Step by step: a nanobody against an anti-sigma factor antagonist

The target is an anti-sigma factor antagonist from a bacterium of the family Oscillospiraceae, and the sequence used may be a single domain of a longer protein. Proteins of this kind help control transcription by countering the anti-sigma factors that hold sigma factors in check.

Target sequence: MEIEATSADRNLLLEMKGELDHHGARNALRELELSIDAALPKKLVLDLAGVTFMDSSGIALILRAQQRMQLLDGSLLVRNVPQQARRVLDAAGIGRLVTIR

The site is largely helical. One stretch, from Ser56 to Gln67, offers small and greasy residues (Ala60, Ile59, Leu63) next to the positively charged Arg64 and the polar Gln67. A second patch, around Ala92, Gly93, Arg96 and Leu97, lies within reach of the binder's framework.

The binder is a nanobody, a single antibody domain that usually binds through three variable loops, CDR1 to CDR3.

Starting nanobody: QVQLQESGGGLVQPGGSLRLSCAASGSISSLDLMGWYRQAPGKQREPVAISVNEEFIAYAEPVKGRFTISRDNAQNKVYLQMNSLKPEDTAVYYCWLIEDRNGEQSWGQGTQVTVSS

This is the structural model for those sequences.
């Protein structure tokens, strides 16, 4: 799991690539937390276009990102969700807690 | 894999209160995600309240201010205090958990909550 971070004007974009299984999500969470702490963004975008697989570990990652952004009085947007990951997130109803486009 | 058992459901009048309890078969870590889902007849199961850790909770909008999730990690339990209940809260309520150590998702069998005059 790789993350490419782009930060400007209190906006942070994290482009994610690889698998969001237990191992991948744990590594991604560490990088996500470091990027948020460094940028202190008002808006975080998680771009999942490069995610090739997701299980419940991906759900946990997204909810922890939401938690971090709530601490900053900021917002989270999840976008470009591939079909397999979308089925996982839809089955868990995550769109009711997190903004997903 | 942790096994979950709910209790505390029942019939209550609008404006009343119920407290749901969920017992876990194994030790709960403070890093585990734990929460409550509900499913009304003919609808998809939806999240109600999720404790991301002991201090941070995601609530669904319809329940904010009325429902409170809490955890007792020493007794391996999670609770949902439901106040100001409305007919729209009628559903089967499911306990839910993702173990931090292995990413495994677990569901309870569900407990019926009915809010009716």
């Amino acid at each position: 799991m790789e993350i490419e971070a782009t930060s400007a004007d209190r906006n942070l974009l994290l482009e994610m690539k690889g698998e969001l299984d237990h191992h991948g999500a744990r590594n991604a969470l560490r990088e996500l937390e470091l990027s948020i702490d460094a940028a202190l963004p008002k808006k975080l975008v998680l771009d999942l276009a490069g995610v090739t697989f997701m299980d419940s570990s991906g759900i946990a990652l997204i909810l922890r990102a939401q938690q971090r952004m709530q601490l900053l009085d900021g917002s989270l947007l999840v976008r470009n969700v591939p079909q397999q990951a979308r089925r996982v997130l839809d089955a868990a109803g995550i769109g009711r807690l997190v903004t997903i486009r | 894999q942790v096994q979950l058992q709910e209790s505390g459901g029942g019939l209550v009048q609008p404006g009343g209160s119920l407290r749901l309890s969920c017992a876990a078969s194994g030790s709960i870590s403070s890093l585990d995600l734990m929460g409550w889902y509900r499913q009304a007849p003919g609808k998809q199961r939806e999240p109600v309240a999720i404790s991301v850790n002991e201090e941070f909770i995601a609530y669904a909008e319809p329940v904010k201010g009325r429902f409170t999730i809490s955890r007792d990690n020493a007794q391996n339990k999670v609770y949902l205090q439901m106040n100001s209940l409305k007919p729209e809260d009628t559903a089967v309520y499911y306990c839910w958990l993702i173990e931090d150590r292995n990413g495994e998702q677990s569901w309870g069998q569900g407990t019926q909550v009915t809010v009716s005059s």

Residues are numbered sequentially along each chain shown, not by an antibody scheme. In the starting model, the binder's Leu33, Ile50, Val52 and Ile98 covered the greasy stretch. Its framework residues Tyr37, Glu46 and Pro47 held the second patch, with Glu46 in a salt bridge with the target's Arg96. In CDR3, Asp100 paired with the target's Arg26 and Arg64.

Everything below, structures and outcomes alike, comes from computation, and none of it has been tested in the laboratory. Each variant was compared with the reference, the best design up to that point, and replaced it only if it was predicted to be better.

The first variant carried F56M, in CDR2. It underperformed the reference in silico. Phe56 had packed against the target's Gln67 and Leu71, and Met56 packed against the same two residues. The contacts therefore do not explain the drop.

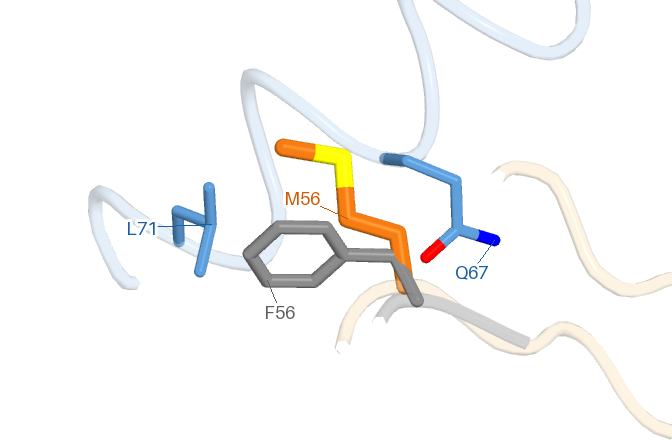
F56M in close-up, with the old side chain in gray, the new one in orange and the target's Gln67 and Leu71 in blue. Each close-up shows one of several predicted models, with close polar atoms joined by dashes; the text follows the consensus of the predictions, so the two can differ.

Next came L31F + N102F, one substitution in CDR1 and one in CDR3. Together they were predicted to weaken binding by a large margin. Leu31 had made a backbone hydrogen bond to the target's Arg64, and Asn102 had only grazed His22; neither new Phe held a lasting contact with the target. The binder also settled in a different pose, so the loss cannot be assigned to either substitution.

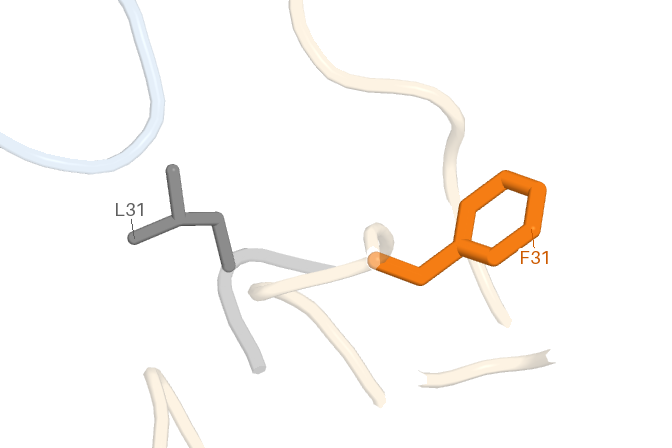
L31F in close-up, with the old binder laid onto the new pose; no target residue is close enough to be drawn.

I98R put a long, positively charged side chain in CDR3 where a greasy one had been. The modelled interface deteriorated. Ile98 had packed on the target's Ser56 and Ile59. Arg98 gained hydrogen bonds to Ser56 and Ser57 and packed on Ser56 and Ala60, but it also sat close to Arg64, which carries the same charge. That repulsion may have outweighed the new hydrogen bonds. Nearby, Leu33 lost its packing on Leu63, and Val52 its packing on Gln67.

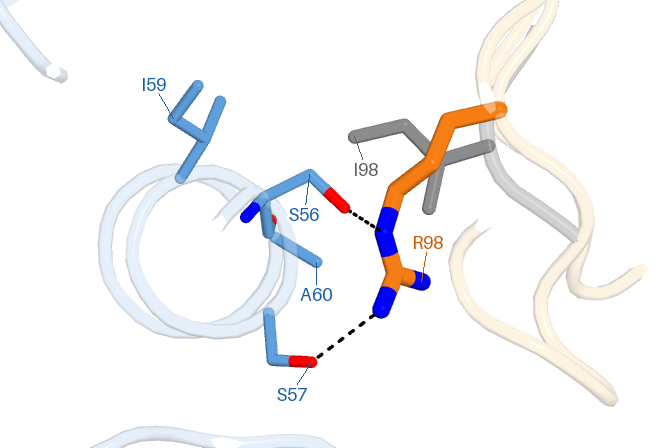
I98R in close-up, with the target's Ser56, Ser57, Ile59 and Ala60.

V52E, in CDR2, placed a negative charge within reach of the target's Arg64. The substitution was computed to be unfavorable. Val52 had packed on Leu63, Arg64 and Gln67. Glu52 did form a salt bridge with Arg64 and still packed on it, but the contacts with Leu63 and Gln67 were gone. A plausible reading is that the new charge pair did not repay the lost greasy contact.

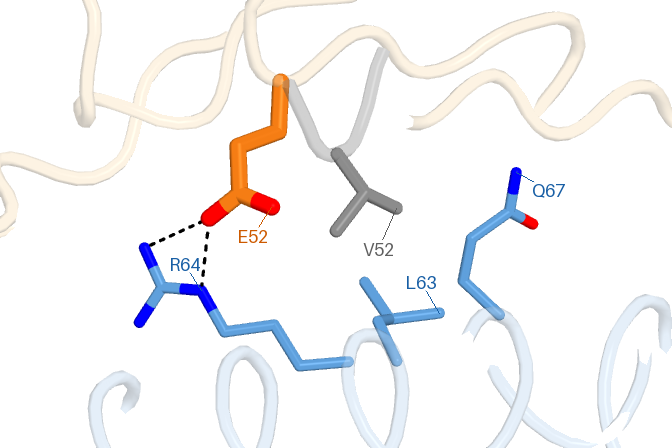
V52E in close-up, with the target's Leu63, Arg64 and Gln67.

N102L swapped a polar CDR3 residue for a greasy one. Predicted affinity decreased sharply. Taken alone, Leu102 looked well placed: it packed on the target's Ala25, Arg26 and Ala60, and its backbone hydrogen-bonded to Ser57. Its neighbors paid for this. Ile98 lost Ile59, Asp100 lost its salt bridge with Arg26, and Arg101 lost its backbone hydrogen bond to His22. The broken charge pair probably contributed to the decline.

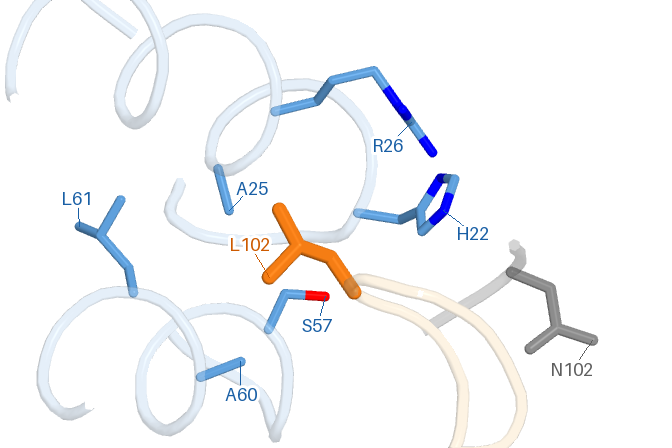
N102L in close-up, with the old binder laid onto the new pose and the target's His22, Ala25, Arg26, Ser57, Ala60 and Leu61.

G103R, also in CDR3, replaced the smallest residue with one of the largest. This variant underperformed in silico. Gly103 had made a backbone hydrogen bond to the target's Ser56. Arg103 lost that bond and made only slight contact with Ser56 and Val88, while the binder took up a different pose. It seems that a long, charged side chain found no good partner here.

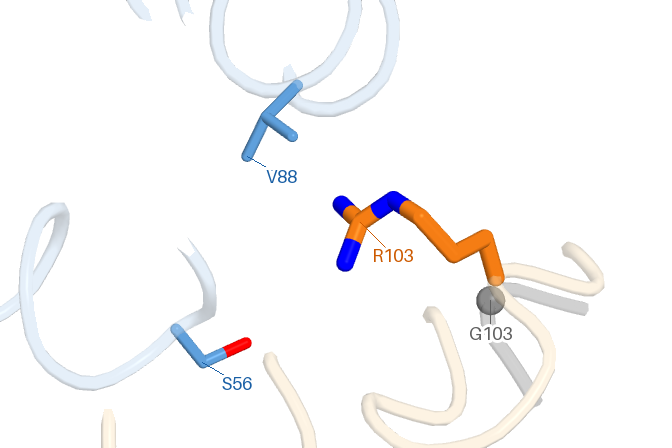
G103R in close-up, with the old binder laid onto the new pose and the target's Ser56 and Val88.

L33Q + I98L altered two residues that face the greasy stretch, one in CDR1 and one in CDR3. The pair was predicted to weaken binding severely. Before the change, Leu33 packed on the target's Ala60 and Leu63, and Ile98 on Ser56 and Ile59. Afterward, the model could not place either new residue with any certainty, so there are no contacts to interpret. The polar Gln33 is a reasonable suspect, since Leu98 stayed greasy, but the two were not tested apart.

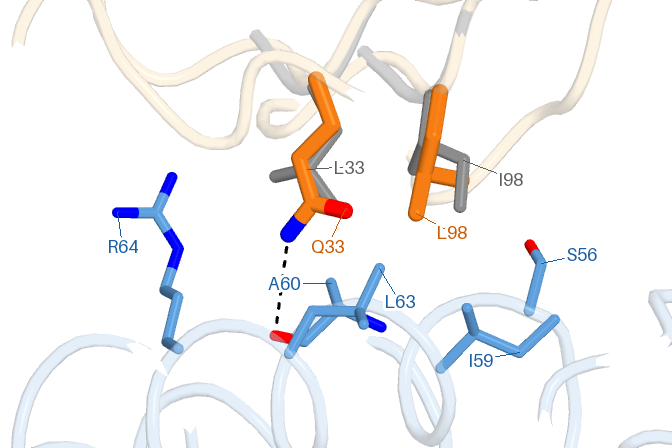
L33Q + I98L in close-up, with the target's Ser56, Ile59, Ala60, Leu63 and Arg64.

F56V returned to position 56 with a shorter side chain. It outperformed the reference in silico and took its place. Val56 itself did little, merely grazing the target's Gln70 where Phe56 had packed on Gln67 and Leu71. The gains lay beside it: Ile57 now packed on Gln66 and made a backbone hydrogen bond to Gln70, and Ile98 reached Ala60. Val52 loosened its hold on Arg64 and Gln67. Perhaps the smaller side chain let its neighbors settle closer.

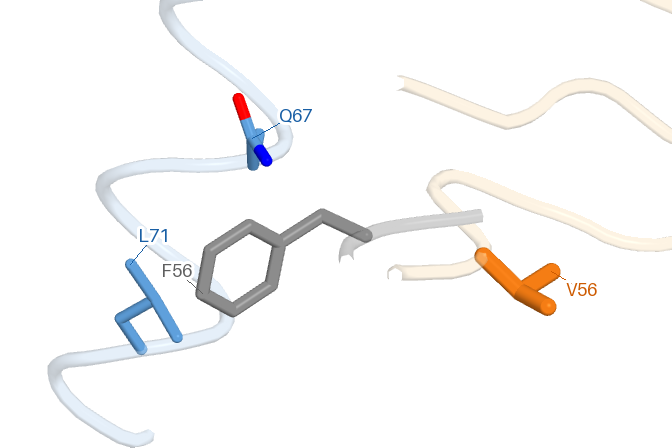
F56V in close-up, with the target's Gln67 and Leu71.

Against this new reference, E99A removed a negative charge from CDR3. Predicted affinity was essentially unchanged, and the reference stayed. Neither Glu99 nor Ala99 held a lasting contact with the target, which fits the flat result. The small shifts elsewhere went both ways: Leu33 gained packing on Arg64, and Gln105 lost its packing on Ser56.

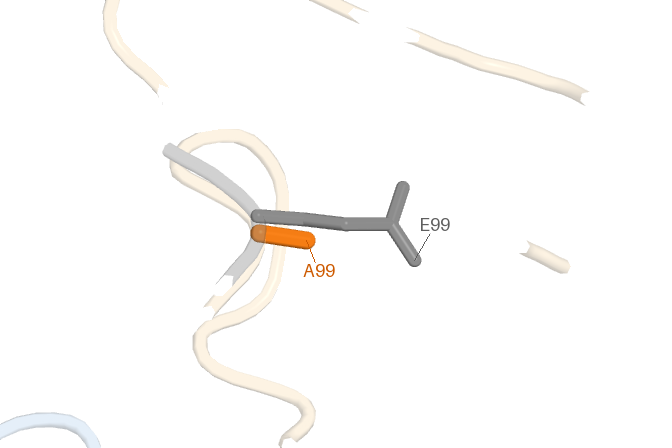
E99A in close-up; no target residue is close enough to be drawn.

L31E + E55M added a negative charge in CDR1 and took one away in CDR2. The variant performed on a par with the reference, which was kept. Glu31 preserved the backbone hydrogen bond to the target's Arg64 and added a salt bridge with it. Met55 gave up Glu55's hydrogen bond to Gln67 and packed on Gln67 and Leu71 instead. One change may have offset the other, though the pair cannot show that.

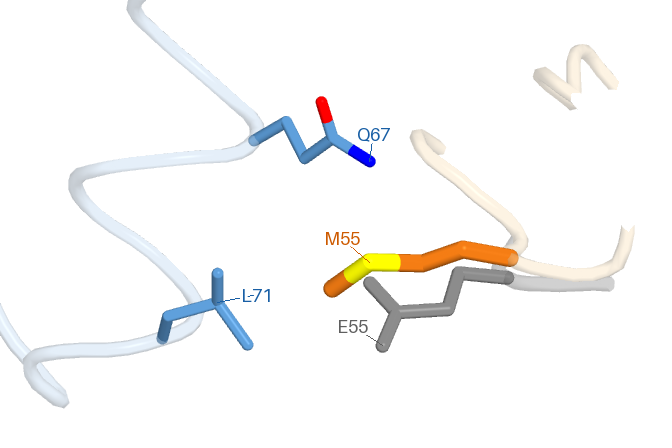
E55M in close-up, with the target's Gln67 and Leu71.

A58V made a small CDR2 side chain slightly larger. The modelled interface deteriorated. Ala58 had packed on the target's Leu97, and so did Val58, so the contacts offer no explanation.

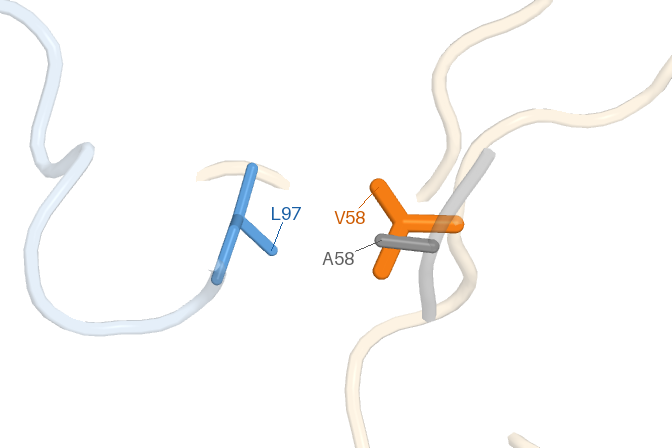
A58V in close-up, with the target's Leu97.

V52D + V56H brought polar side chains to two CDR2 positions. Together they were computed to be unfavorable. Asp52 formed a salt bridge with the target's Arg64, and His56 only skimmed Arg64 and Gln67. The pose shifted, and Glu55 also paired with Arg64. Meanwhile Leu31 lost its backbone hydrogen bond to Arg64, Pro47 its packing on Gly93, and Ile50 its packing on Leu97. As with V52E, extra charge pairing with Arg64 did not bring a better prediction, though here the two substitutions cannot be separated.

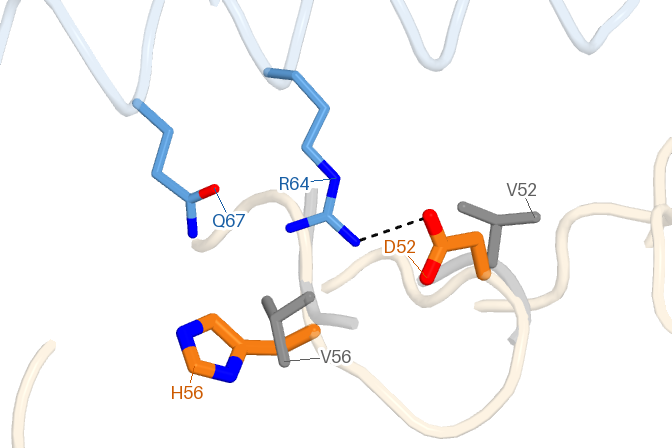
V56H + V52D in close-up, with the old binder laid onto the new pose and the target's Arg64 and Gln67.

V52T + G103Y paired a modest polar change in CDR2 with a large aromatic residue in CDR3. The variant underperformed the reference. On paper it gained a good deal: Thr52 hydrogen-bonded to the target's Gln67, while Tyr103 packed on His22, Ala25, Arg26, Ser57 and Ala60 and kept the backbone hydrogen bond to Ser56. The visible cost was Ile98's packing on Ser56, which hardly seems enough to account for the result.

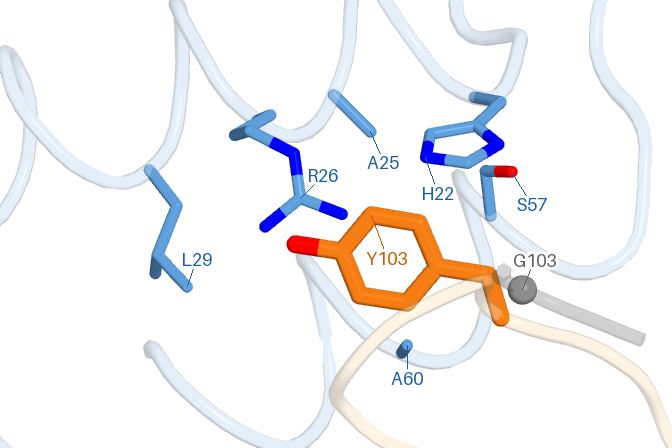
G103Y in close-up, with the target's His22, Ala25, Arg26, Leu29, Ser57 and Ala60.

I57T exchanged a greasy CDR2 side chain for a smaller, more polar one. Predicted affinity fell heavily. Ile57 had packed on the target's Leu63, Gln66 and Gln67 and made a backbone hydrogen bond to Gln70; Thr57 only brushed Gln67 and Gln70. Val56 picked up packing on Gln67, but Ala58 lost Leu97 and Ile98 lost Ala60. Thr is probably too small and too polar to replace the greasy contact with Leu63.

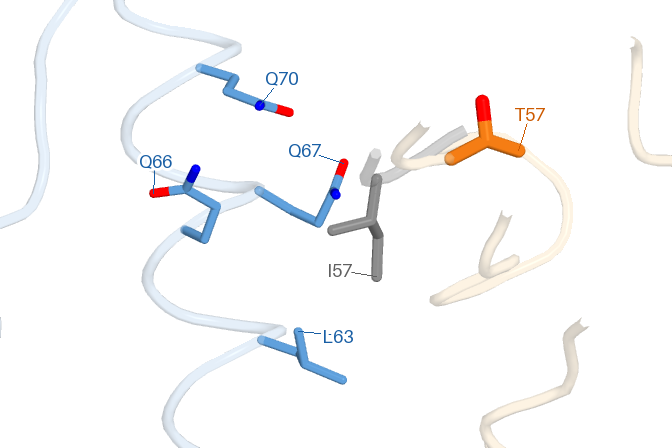
I57T in close-up, with the target's Leu63, Gln66, Gln67 and Gln70.

R101G + G103T reshaped CDR3 at two nearby positions. The pair was predicted to strengthen binding and became the reference. Arg101's backbone hydrogen bond to the target's His22 gave way to one from Gly101 to Ser56, the residue Gly103 had bonded before. Thr103 packed on Asp55 and Val88. The pose shifted, bringing Leu33 onto Ser56 and Ile59 and Ala58 onto Leu63, at the cost of Leu31's backbone hydrogen bond to Arg64. The modest size of Thr may suit this spot, but the credit belongs to the pair.

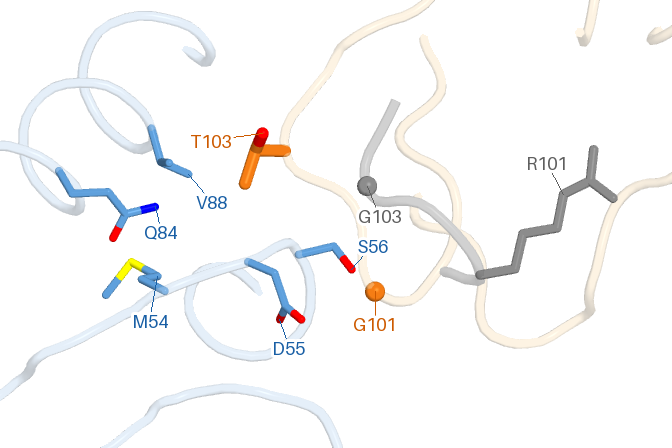
G103T + R101G in close-up, with the old binder laid onto the new pose and the target's Met54, Asp55, Ser56, Gln84 and Val88.

I57L, tested on that updated reference, exchanged one greasy side chain for another of equal size but different shape. The modelled interface improved, and this variant became the reference in turn. Both residues packed on the target's Ala60, Leu63 and Arg64. Leu57 added a backbone hydrogen bond to Gln67, which may account for the gain.

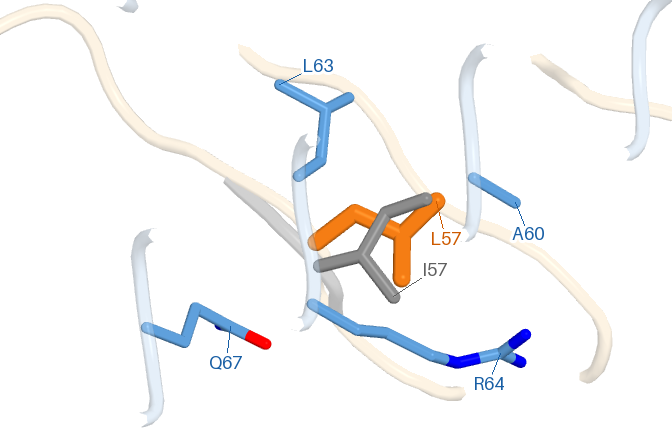
I57L in close-up, with the target's Ala60, Leu63, Arg64 and Gln67.

T103V replaced a polar side chain in CDR3 with a greasy one of similar size. It was computed to be neutral, so Thr103 stayed. Both residues packed on the target's Asp55 and Val88, which suggests that size matters more here than the hydroxyl group.

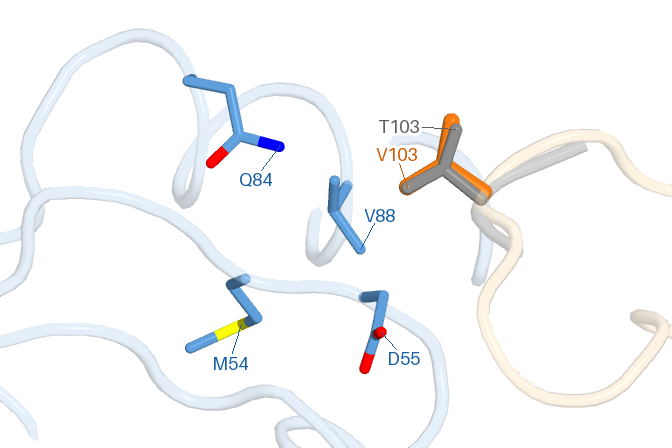
T103V in close-up, with the target's Met54, Asp55, Gln84 and Val88.

The overall best design was therefore the I57L variant, which carries F56V, I57L, R101G and G103T relative to the start. It is predicted to be far better than the starting nanobody.

Final nanobody: QVQLQESGGGLVQPGGSLRLSCAASGSISSLDLMGWYRQAPGKQREPVAISVNEEVLAYAEPVKGRFTISRDNAQNKVYLQMNSLKPEDTAVYYCWLIEDGNTEQSWGQGTQVTVSS

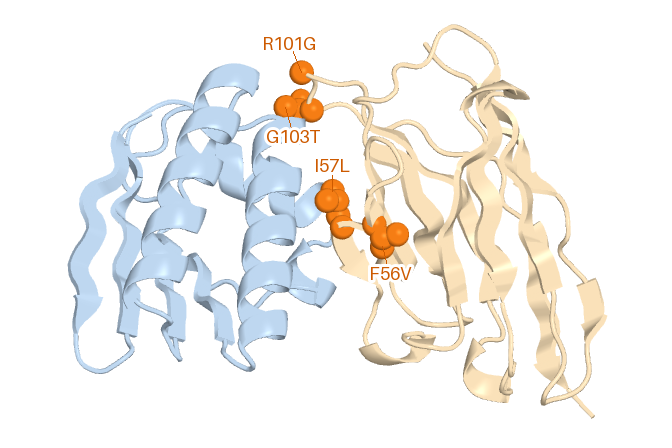
The whole final complex, with the target in pale blue, the binder in pale orange and the side chains that differ from the start as orange spheres.

What does this target want from a binder? The predictions favor greasy side chains against the stretch from Ser56 to Leu63. Position 57 is the clearest case: Leu did better than Ile, and Thr did far worse. Leu33 and Ile98 serve the same surface. Arg at 98 was unfavorable on its own, while Gln at 33 was tested only alongside I98L.

Around these positions, compact side chains are favored. At 56, Val beat Phe while Met fell short of it, and His did poorly in a pair. At 58, Ala was preferred to Val. At 103, Thr and Val were equivalent, whereas Arg did worse than the original Gly and Tyr did poorly in a pair. Gly101 came in only together with Thr103, so its own share is unknown. Asn102 is best kept: Leu there was strongly unfavorable, and in the final model its backbone bonds with the backbone of the target's Ser56.

The second patch is held by Tyr37 on Ala92, Glu46 in its salt bridge with Arg96, and Pro47 on Gly93, Arg96 and Leu97. These were never varied, so the case for an aromatic, an acidic and a compact greasy residue there rests on modelled contacts alone.

The main thing to avoid is chasing Arg64 with acid at position 52. Glu lost out there despite its salt bridge, and Asp did so in a pair. Positive charge near Arg64 is also a poor bet, as I98R suggests. More broadly, a new contact is no guarantee of a better prediction: N102L gained several and still fell far behind, so it pays to check what the neighboring residues lose.